Biochemist: The surface in question belongs to an alpha/beta hydrolase protein from Mucorales. A 65-residue minibinder covers a largely greasy patch there: the open side of a strand, the helices flanking it, and part of the chain's tail. Here are the starting sequences.

Target: MNIVNRGSGKSKGRTSWTGIPERGDYKAVIEYLKNHTVKMTHLLVSGYSFGSMIAASMIDYEGLPVSSSFLLISYPLNVQWALASVKSSYYTQQVTRLLKDGQHAVLVIAGDSDNFTRFSSYESWVKDRANTVEFVAMEEMDHFWFNYEHELVHHVDAWLGRQPWAKPAE

Starting binder: MSSFFSFFMFFLARTENGFLLVMRKYDSDDEEEEDPDDLDGFDIPEFKDKEEVSDYLLLFFQANR

Predicted complex (target, then binder):
């Protein structure tokens, strides 16, 4: 099965204010990979901005593989309520579980000059995180990582290099 | 709200033969008529190692900031 979009008139390419269609997309990809990947041993679920909020919410999906990890880039902490207004407490609940339950490796990357989230909010948000969660605060990076693409990839690559599941096979 | 954030998703699956990456960009000014194939709107490249994944991600981030 190719990646299943939810039929004609799909919400692809657009941000919904509830995230329900986007969660459907994430679930469809997870199911596709489970059914079409020979011996998948690990799944990294990742998103940027609004997508990081959706990615974190997959912790509530029973189809999530047991061995999974998360990468959240520029999580929209201070404006999450505006993007998902009627569902903001749900998304807050899911990301809180992800960061505190210790069940998954998580990399959180955010700029200290993010256009929408004060850095002090990021600091408070990750303060009591499980030891499986790494937070990278990129100095002078904004929400859009303009001119920071190499540094962003460097941190992702370094983190992947520390993950047991990502090491070279034999 | 869509004009407030563009975003993307990606998944990296570890397999016995390497890595499988699934990516999708969501753009706030996207025109649905220009989605060439909604059922196949994801690119699913396969890589032999982590370094190839990193090289691909760099190109993706540079194109989708």
């Amino acid at each position: 099965m190719n990646i299943v979009n939810r039929g004609s008139g799909k919400s692809k390419g657009r941000t919904s204010w509830t995230g329900i269609p986007e969660r459907g997309d994430y679930k469809a990809v997870i199911e596709y990979l489970k059914n079409h990947t020979v011996k998948m041993t690990h799944l990294l679920v990742s998103g940027y901005s609004f997508g990081s909020m959706i990615a974190a919410s997959m912790i509530d999906y029973e189809g999530l593989p047991v061995s999974s990890s998360f990468l959240l880039i520029s999580y929209p902490l201070n404006v999450q309520w505006a993007l998902a207004s009627v569902k903001s407490s749900y998304y807050t609940q899911q990301v809180t579980r992800l960061l505190k339950d210790g069940q998954h490796a998580v990399l959180v990357i955010a700029g200290d000059s993010d256009n929408f989230t004060r850095f002090s909010s990021y600091e408070s948000w990750v303060k009591d995180r499980a030891n499986t969660v790494e937070f990278v605060a990129m100095e002078e990076m904004d929400h859009f990582w303009f001119n920071y693409e190499h540094e962003l990839v460097h941190h992702v690559d370094a983190w992947l290099g520390r993950q047991p599941w990502a090491k070279p096979a034999e | 709200m869509s004009s407030f954030f563009s975003f993307f998703m990606f998944f990296l699956a570890r397999t016995e033969n390497g890595f499988l990456l699934v990516m999708r960009k969501y753009d706030s000014d996207d025109e649905e008529e220009e989605d060439p194939d909604d059922l196949d709107g994801f690119d699913i490249p396969e890589f032999k190692d982590k370094e190839e994944v990193s090289d691909y991600l760099l190109l993706f981030f540079q194109a989708n900031r």

How does the binder sit?

Structural biologist: Its first strand, roughly residues 7 to 15, pairs backbone to backbone with the target strand running from Thr41 to Tyr48. Its second strand reaches target Leu33 and Trp165, and its C-terminal helix lies along target residues 149 to 161. All of this is computed, not measured: the structures are models, and each change in binding reflects how a structure prediction model scores that variant's interface. Whether any of these designs really binds is unknown.

Biochemist: Take Ser2Gln, Arg14Thr and Leu58Ser together. Binder Ser2 has no steady contact. Arg14, late in the first strand, lies against target His42 and Trp165, and its side chain hydrogen-bonds to the backbone of Trp165 and Lys167. Leu58, on the helix, packs against Glu149, His150 and Val153.

Structural biologist: That variant shows a predicted loss, so the parent stays. Thr14 keeps the strand pairing and a bond to the Trp165 backbone, but loses Lys167 and its packing. Ser58 only grazes His150 and Val153. Both new side chains are probably too small to fill the space, though their shares can't be separated.

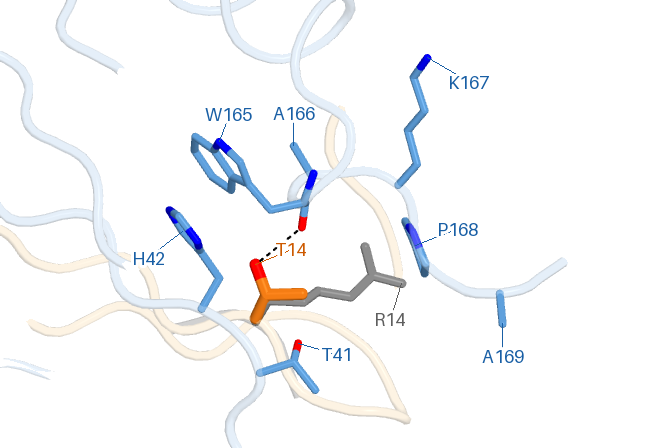
Close-up of Arg14Thr near target Thr41, His42 and Trp165, with the old side chain gray, the new one orange and the target's residues blue. Dashes in these pictures mark polar contacts in a single prediction; the text goes by what most predictions agree on, which may be fewer bonds.

Biochemist: What about Met9Ile, Phe10His and Arg14Met? In the first strand, Met9 touches target Asp25 and Tyr26, while Phe10 pairs with Ser46 and packs on Leu71. Arg14 is as before.

Structural biologist: A large predicted loss; the parent is unchanged. Ile9 keeps only Tyr26, His10 keeps Ser46 but not Leu71, and Met14 still packs on His42 without bonding to the backbone of Trp165 or Lys167. Methionine has no polar group to replace arginine's there, which may be part of the cost.

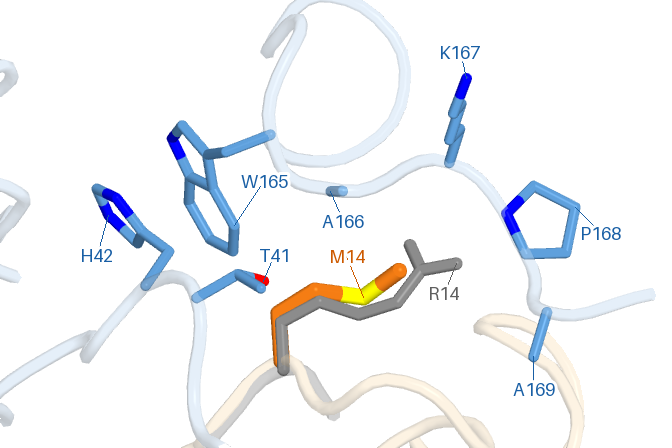
Close-up of Arg14Met beside target His42, Trp165 and Lys167.

Biochemist: Next, Thr15Ile, Asp38Glu and Leu57Tyr. Thr15 ends the first strand against target Thr37, Asp38 is a loop residue without steady contacts, and Leu57 grazes Val153 and Val156 from the helix.

Structural biologist: This is expected to hurt badly, and it isn't adopted. Ile15 actually adds Met40 to Thr37, but Tyr57 loses its touch, the whole binder shifts, and Lys50 gives up its salt bridge with target Asp157. The bulkier Tyr57 may not fit where leucine did, but the shift blurs any single cause.

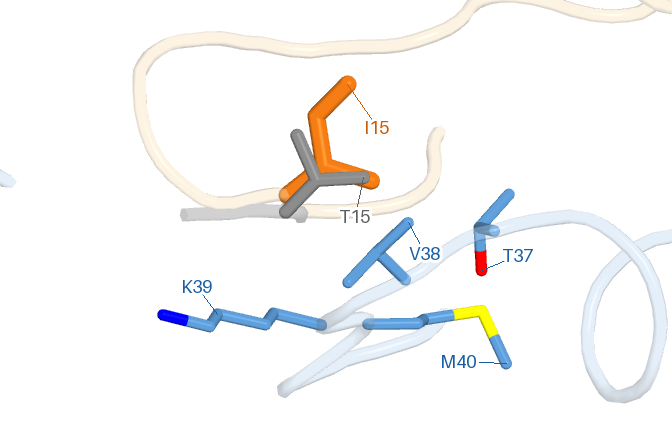
Close-up of Thr15Ile with target Thr37, Val38, Lys39 and Met40.

Biochemist: Then Phe4Leu, Leu20Met and Leu39Ile. Phe4, in the leading loop, packs on target Val79, Leu83 and Phe116. Leu20, in the second strand, packs on Leu33, and Leu39, in a loop, brushes Asn2 and Asn5.

Structural biologist: No predicted change, so the parent carries on. Leu4 keeps Val79 and Phe116, Met20 moves from Leu33 to Thr37, and Ile39 finds Tyr32. Each swap trades one nonpolar side chain for another, which plausibly explains the tolerance.

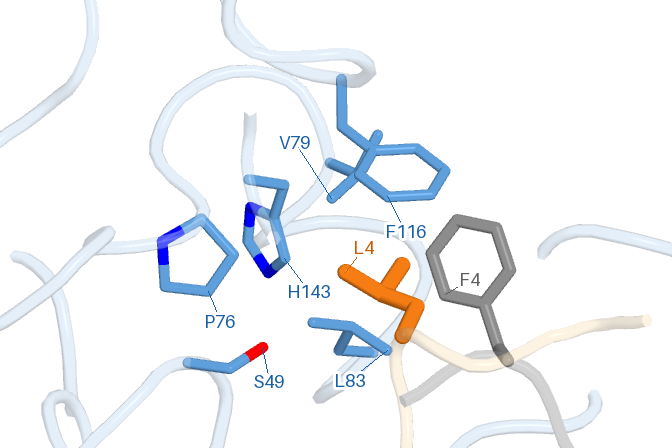
Close-up of Phe4Leu around target Val79, Leu83 and Phe116.

Biochemist: And Phe4Tyr, Ala13Val and Phe42Met? Ala13, in the first strand, packs on target Met40, and Phe42, in a loop, on Val29.

Structural biologist: The prediction is level again, and the parent holds. Tyr4 touches Phe116 and Phe144, Val13 adds Leu33 to Met40, and Met42 swaps Val29 for Tyr32. Elsewhere, Phe19 loses Trp165 and Leu20 loses Leu33, so gains and losses may simply offset.

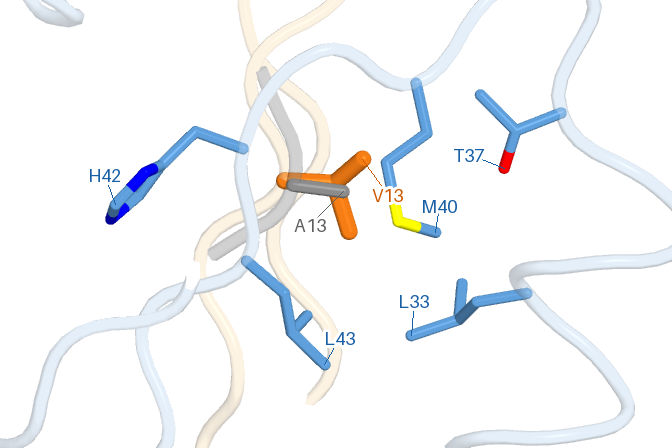
Close-up of Ala13Val with target Leu33 and Met40.

Biochemist: Now Phe5Ile, Phe10Trp and Lys50Asn. Phe5, in the leading loop, packs on target Leu83 and Phe116, and its backbone bonds to Thr15. Lys50, on the helix, forms a salt bridge with Asp157 and packs on Leu160 and Gly161.

Structural biologist: A predicted loss, so none of the three is kept. Trp10 even adds Leu44 to its neighbours, but Ile5 merely brushes Trp17, and Asn50 hardly meets its old partners. Uncharged asparagine can't form a salt bridge with Asp157, a likely contributor.

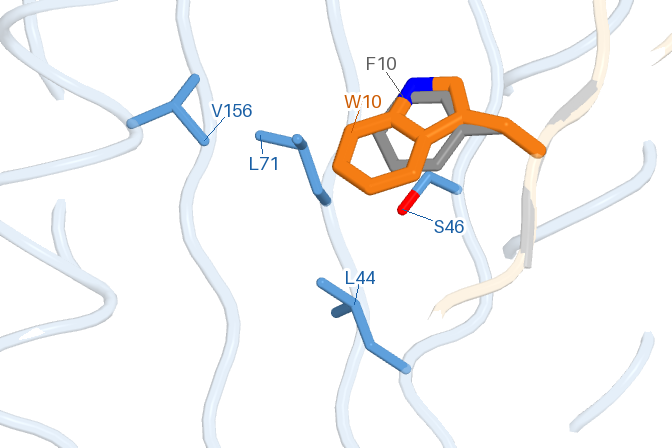
Close-up of Phe10Trp against target Leu44, Ser46 and Leu71.

Biochemist: Consider Met1Phe, Phe19Val and Arg65Lys. Met1 has no steady contact. Phe19, in the second strand, packs on target Trp165 and Ala166, and Arg65, at the chain's end, on Trp145 and Phe146.

Structural biologist: Expected to hurt a great deal; the parent remains. Phe1 just reaches Phe116. Lys65 gains a salt bridge with Glu149 but leaves Trp145, and Val19 touches nothing steadily. Valine is probably too small to cover the ground phenylalanine did.

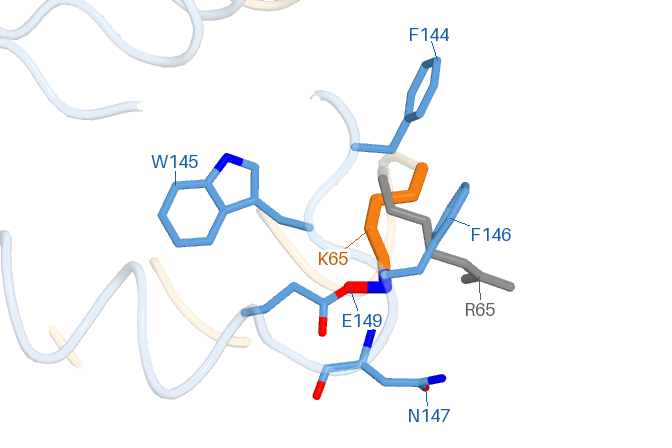
Close-up of Arg65Lys near target Trp145, Phe146 and Glu149.

Biochemist: How do Phe10Lys, Leu57Phe and Leu58Arg fare, given what those positions touch in the parent?

Structural biologist: They bring a predicted loss and are dropped. Lys10 still pairs with target Ser46 and meets Tyr26, but loses Leu71. Phe57 packs on Val153, while Arg58 has no steady partner. The binder also shifts, costing Phe8 its backbone pairing with Tyr48. Putting charge where nonpolar side chains sat is a plausible reason.

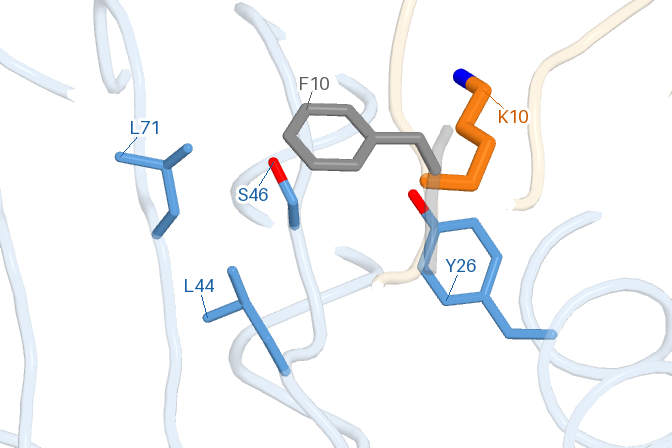
Close-up of Phe10Lys with target Tyr26, Ser46 and Leu71.

Biochemist: Phe5Gly, Leu12Phe and Phe19Met come next. Leu12, mid-strand, pairs with target Leu44 and packs on it, Leu160 and Trp165.

Structural biologist: The predicted loss is large, and the parent stands. Gly5 contacts nothing steadily, Phe12 keeps Leu44 but not Leu160 or Trp165, and Met19 holds Trp165 alone. Glycine has no side chain to pack with, which probably matters, but the binder shifts too, so the blame is shared.

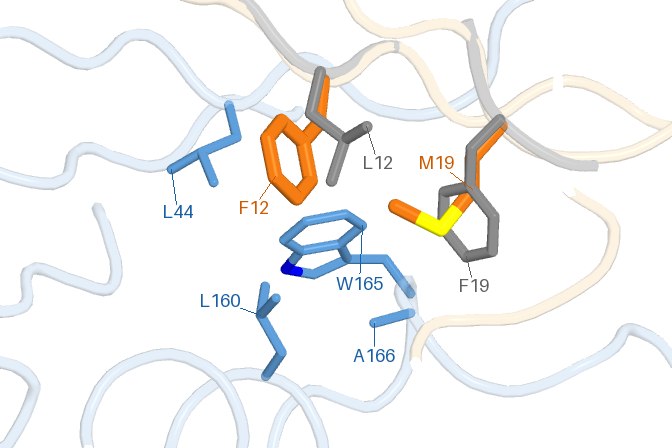
Close-up of Leu12Phe and Phe19Met by target Leu44, Leu160 and Trp165.

Biochemist: What of Thr15Ile again, now with Phe19Lys and Asp35Glu? Asp35 is a loop residue with no steady contact.

Structural biologist: Another large predicted loss, with the parent retained. Ile15 only skims target residues 38 to 41, Lys19 has no steady contact, and Glu35 is as idle as Asp35. The binder moves, and Arg14 loses its packing on Trp165. A charged lysine is likely a poor stand-in for an aromatic ring beside Trp165.

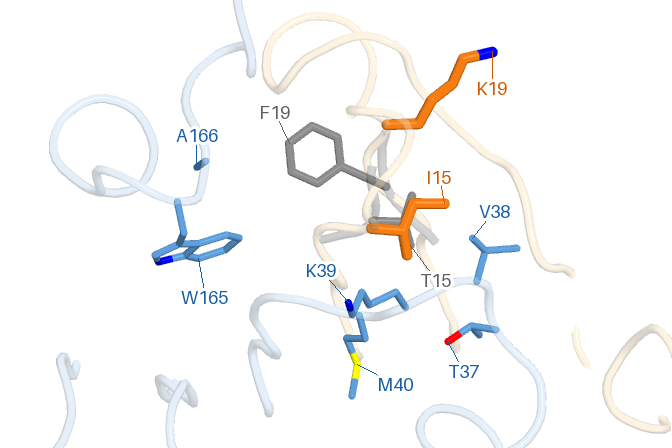
Close-up of Thr15Ile and Phe19Lys with target Thr37, Met40, Trp165 and Ala166.

Biochemist: Try Phe4Trp, Asp27Asn and Leu39Asn. Asp27, in the loop after the second strand, pairs through its backbone with target Gly13.

Structural biologist: No real difference is predicted, so the parent is kept. Trp4 packs only on Leu83, and Asn27 and Asn39 have no steady contacts. These positions sit at the rim, and their contacts seem to add little.

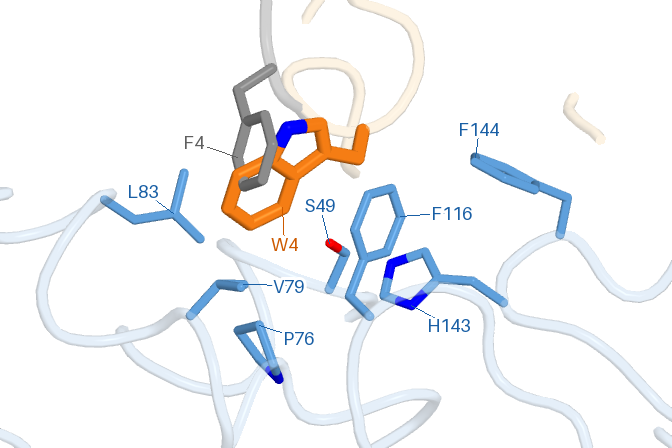
Close-up of Phe4Trp, the old binder laid onto the new pose, with target Val79, Leu83 and Phe116.

Biochemist: Then Phe7His, Phe19Ile and Ile44Phe. Phe7, opening the first strand, packs on target Thr15, Glu22, Tyr48, Phe50 and Gly51. Ile44, in a loop, packs on Tyr32.

Structural biologist: Expected to hurt, so the parent is untouched. His7 retains only Phe50 and Gly51, Ile19 barely meets Ala166, and Phe44 still packs on Tyr32. Histidine's smaller, more polar ring probably covers this patch less well.

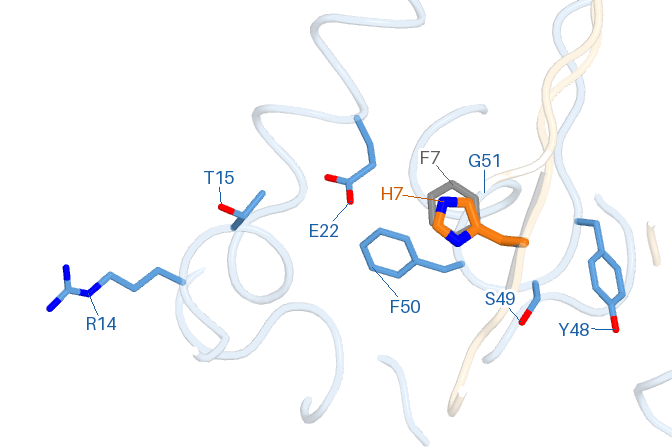
Close-up of Phe7His near target Glu22, Tyr48, Phe50 and Gly51.

Biochemist: And Met1Ile, Leu12Tyr and Asp27Gln?

Structural biologist: A large predicted loss, and the parent stays put. Yet Tyr12 keeps every contact leucine had, and Ile1 gains target Ala82. Gln27 loses Gly13, as Asn27 did at no predicted cost. Phe19 also loses Trp165, but the contacts don't really explain so large a drop.

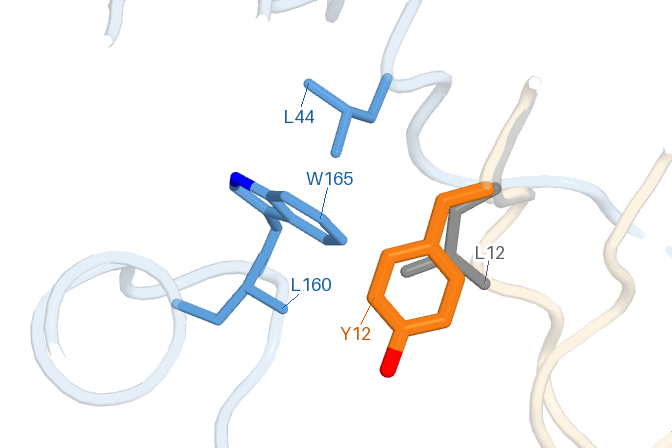
Close-up of Leu12Tyr with target Leu44, Leu160 and Trp165.

Biochemist: Phe8His, Leu12Phe and Asp27Val, then. Phe8, in the first strand, pairs with target Tyr48 and packs on it.

Structural biologist: There is a predicted loss, and the three are set aside. His8 still packs on Tyr48 but loses the backbone pairing. Phe12 again misses Leu160 and Trp165, and Val27 has no steady contact. Phenylalanine may be too bulky for leucine's place, though the binder shifts here as well.

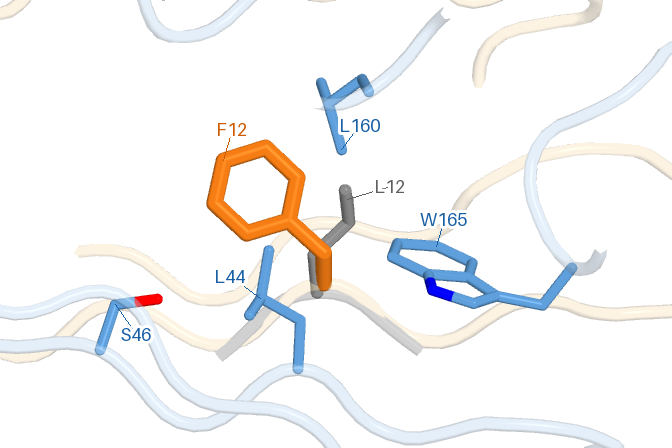
Close-up of Leu12Phe beside target Leu44, Leu160 and Trp165.

Biochemist: Now Phe7Trp, Phe10Leu and Phe11Leu. Phe11, in the first strand, packs on target Tyr26, Val29, Ile30, Leu33, Leu43 and Val45.

Structural biologist: A predicted gain: all three mutations enter the parent. Trp7 keeps Glu22, Tyr48, Phe50 and Gly51. Leu10 keeps Ser46 but not Leu71, and Leu11 gives up only Leu33. Contacts shrink slightly overall, so they don't explain the gain, but the chemistry stays nonpolar throughout.

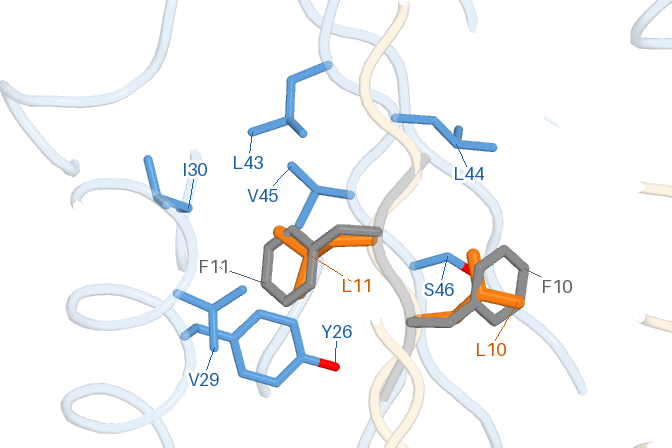
Close-up of Phe11Leu and Phe10Leu with target Tyr26, Val29, Leu43 and Ser46.

Biochemist: On that new parent, Leu20Pro, Ile44Val and Ser54Gly. Leu20 now touches target Leu33 and Thr37, Ile44 packs on Tyr32, and Ser54, on the helix, hydrogen-bonds to Asp157.

Structural biologist: This one is expected to hurt, so the parent keeps its residues. Pro20 retains Thr37 alone, Val44 keeps Tyr32, and Gly54 just grazes Val153. Glycine has no side chain to bond to Asp157, one likely reason among several.

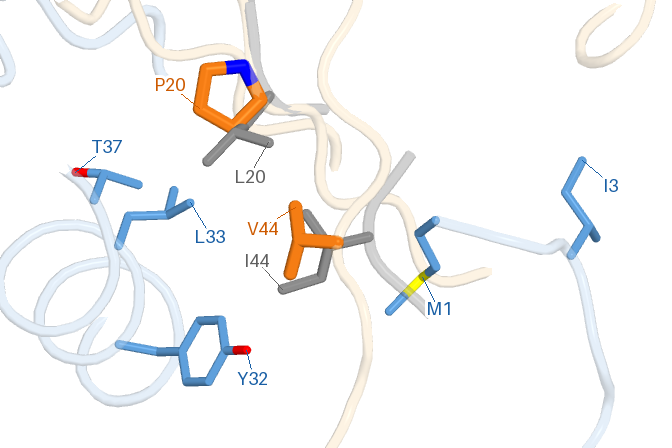
Close-up of Leu20Pro and Ile44Val with target Tyr32, Leu33 and Thr37.

Biochemist: Next, Glu32Pro, Glu34Ala and Arg65Gln. The two glutamates sit in the acidic loop without steady contacts. Arg65 packs on target Trp145 and Phe146 and now has a salt bridge with Glu149.

Structural biologist: A predicted gain, and the parent takes on all three. Pro32 packs on Pro21, Glu22 and Asp25, Ala34 settles on Asp25, and Gln65 keeps both aromatic neighbours plus a hydrogen bond to Glu149. Removing negative charge near Glu22 and Asp25 probably eases repulsion.

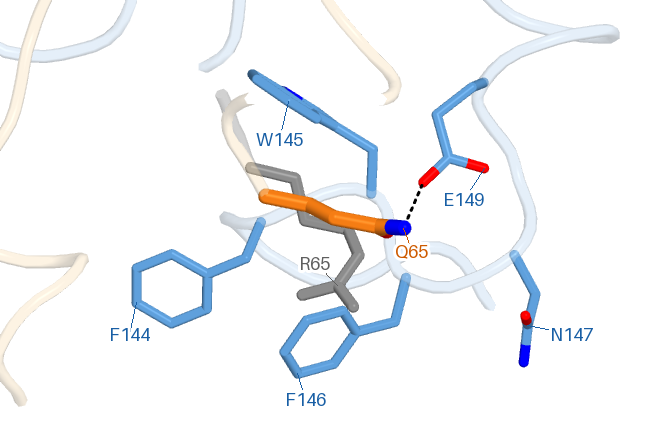
Close-up of Arg65Gln with target Trp145, Phe146 and Glu149.

Biochemist: From there, Glu33Arg, Pro36Arg and Lys50Arg. Glu33's backbone bonds to target Asp25, Pro36 packs on Ala28, and Lys50 has its salt bridge with Asp157.

Structural biologist: Another predicted gain, and the three join the parent. Arg33 keeps its backbone bond, and Arg36 adds a salt bridge with Asp25. Arg50 keeps lysine's contacts and adds a bond to the backbone of Asp157. Positive charge facing acidic residues is the likely theme.

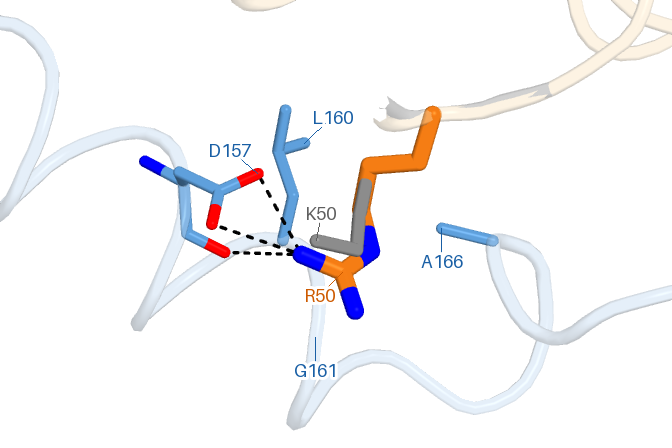
Close-up of Lys50Arg near target Asp157, Leu160 and Gly161.

Biochemist: And Leu20Lys, Ser28Pro and Gln62Lys? Leu20 now packs on target Leu33 and His36, Ser28 is free in its loop, and Gln62, on the helix, packs on Glu149.

Structural biologist: No predicted change, so the parent stands. Lys20 touches Tyr32 and Leu33 and bonds to the backbone of His36, Pro28 stays free, and Lys62 adds His150. Leu39 loses Ala28, so the new contacts may only balance what is lost.

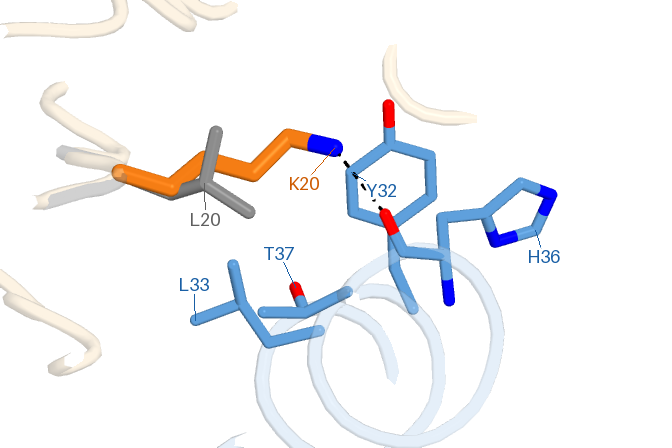
Close-up of Leu20Lys with target Tyr32, Leu33 and His36.

Biochemist: So which design is the overall best?

Structural biologist: The parent as it now stands, carrying the nine mutations from the three variants with predicted gains. It is predicted to be far better than the start, with a confidently modelled interface.

Best design: MSSFFSWFMLLLARTENGFLLVMRKYDSDDEPRADRDDLDGFDIPEFKDREEVSDYLLLFFQANQ

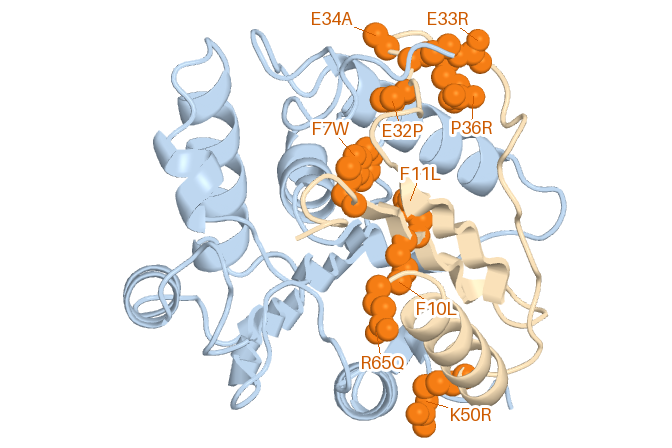
The whole final complex, target pale blue and binder pale orange, with the side chains that differ from the start as orange spheres.

Biochemist: What, then, does this target want from a binder?

Structural biologist: The predictions favor a strand paired with target residues 41 to 48, carrying mostly nonpolar side chains. Position 7 wants a broad aromatic: tryptophan sits in a gaining variant, histidine in a losing one. Leucine suits 10 and 11, whereas histidine, lysine and tryptophan at 10 all come with losses. Leucine should stay at 12, since phenylalanine and tyrosine both accompany losses. Arginine belongs at 14, reaching the backbone near Trp165, and phenylalanine at 19, where valine, isoleucine, methionine and lysine all fare worse.

On the helix, a positive charge at 50 answers Asp157, with arginine favored, and 58 calls for leucine over serine or arginine. At 65, glutamine looks better than arginine or lysine. The loop from 32 to 36 should avoid piling up negative charge, because it faces Glu22 and Asp25; neutral or positive residues fit better.

Positions 4, 13, 39 and 42 tolerate change, as does 20, apart from a losing variant with proline there. Mutations always came in threes, so each of these preferences is a well-supported guess at best, not an isolated effect.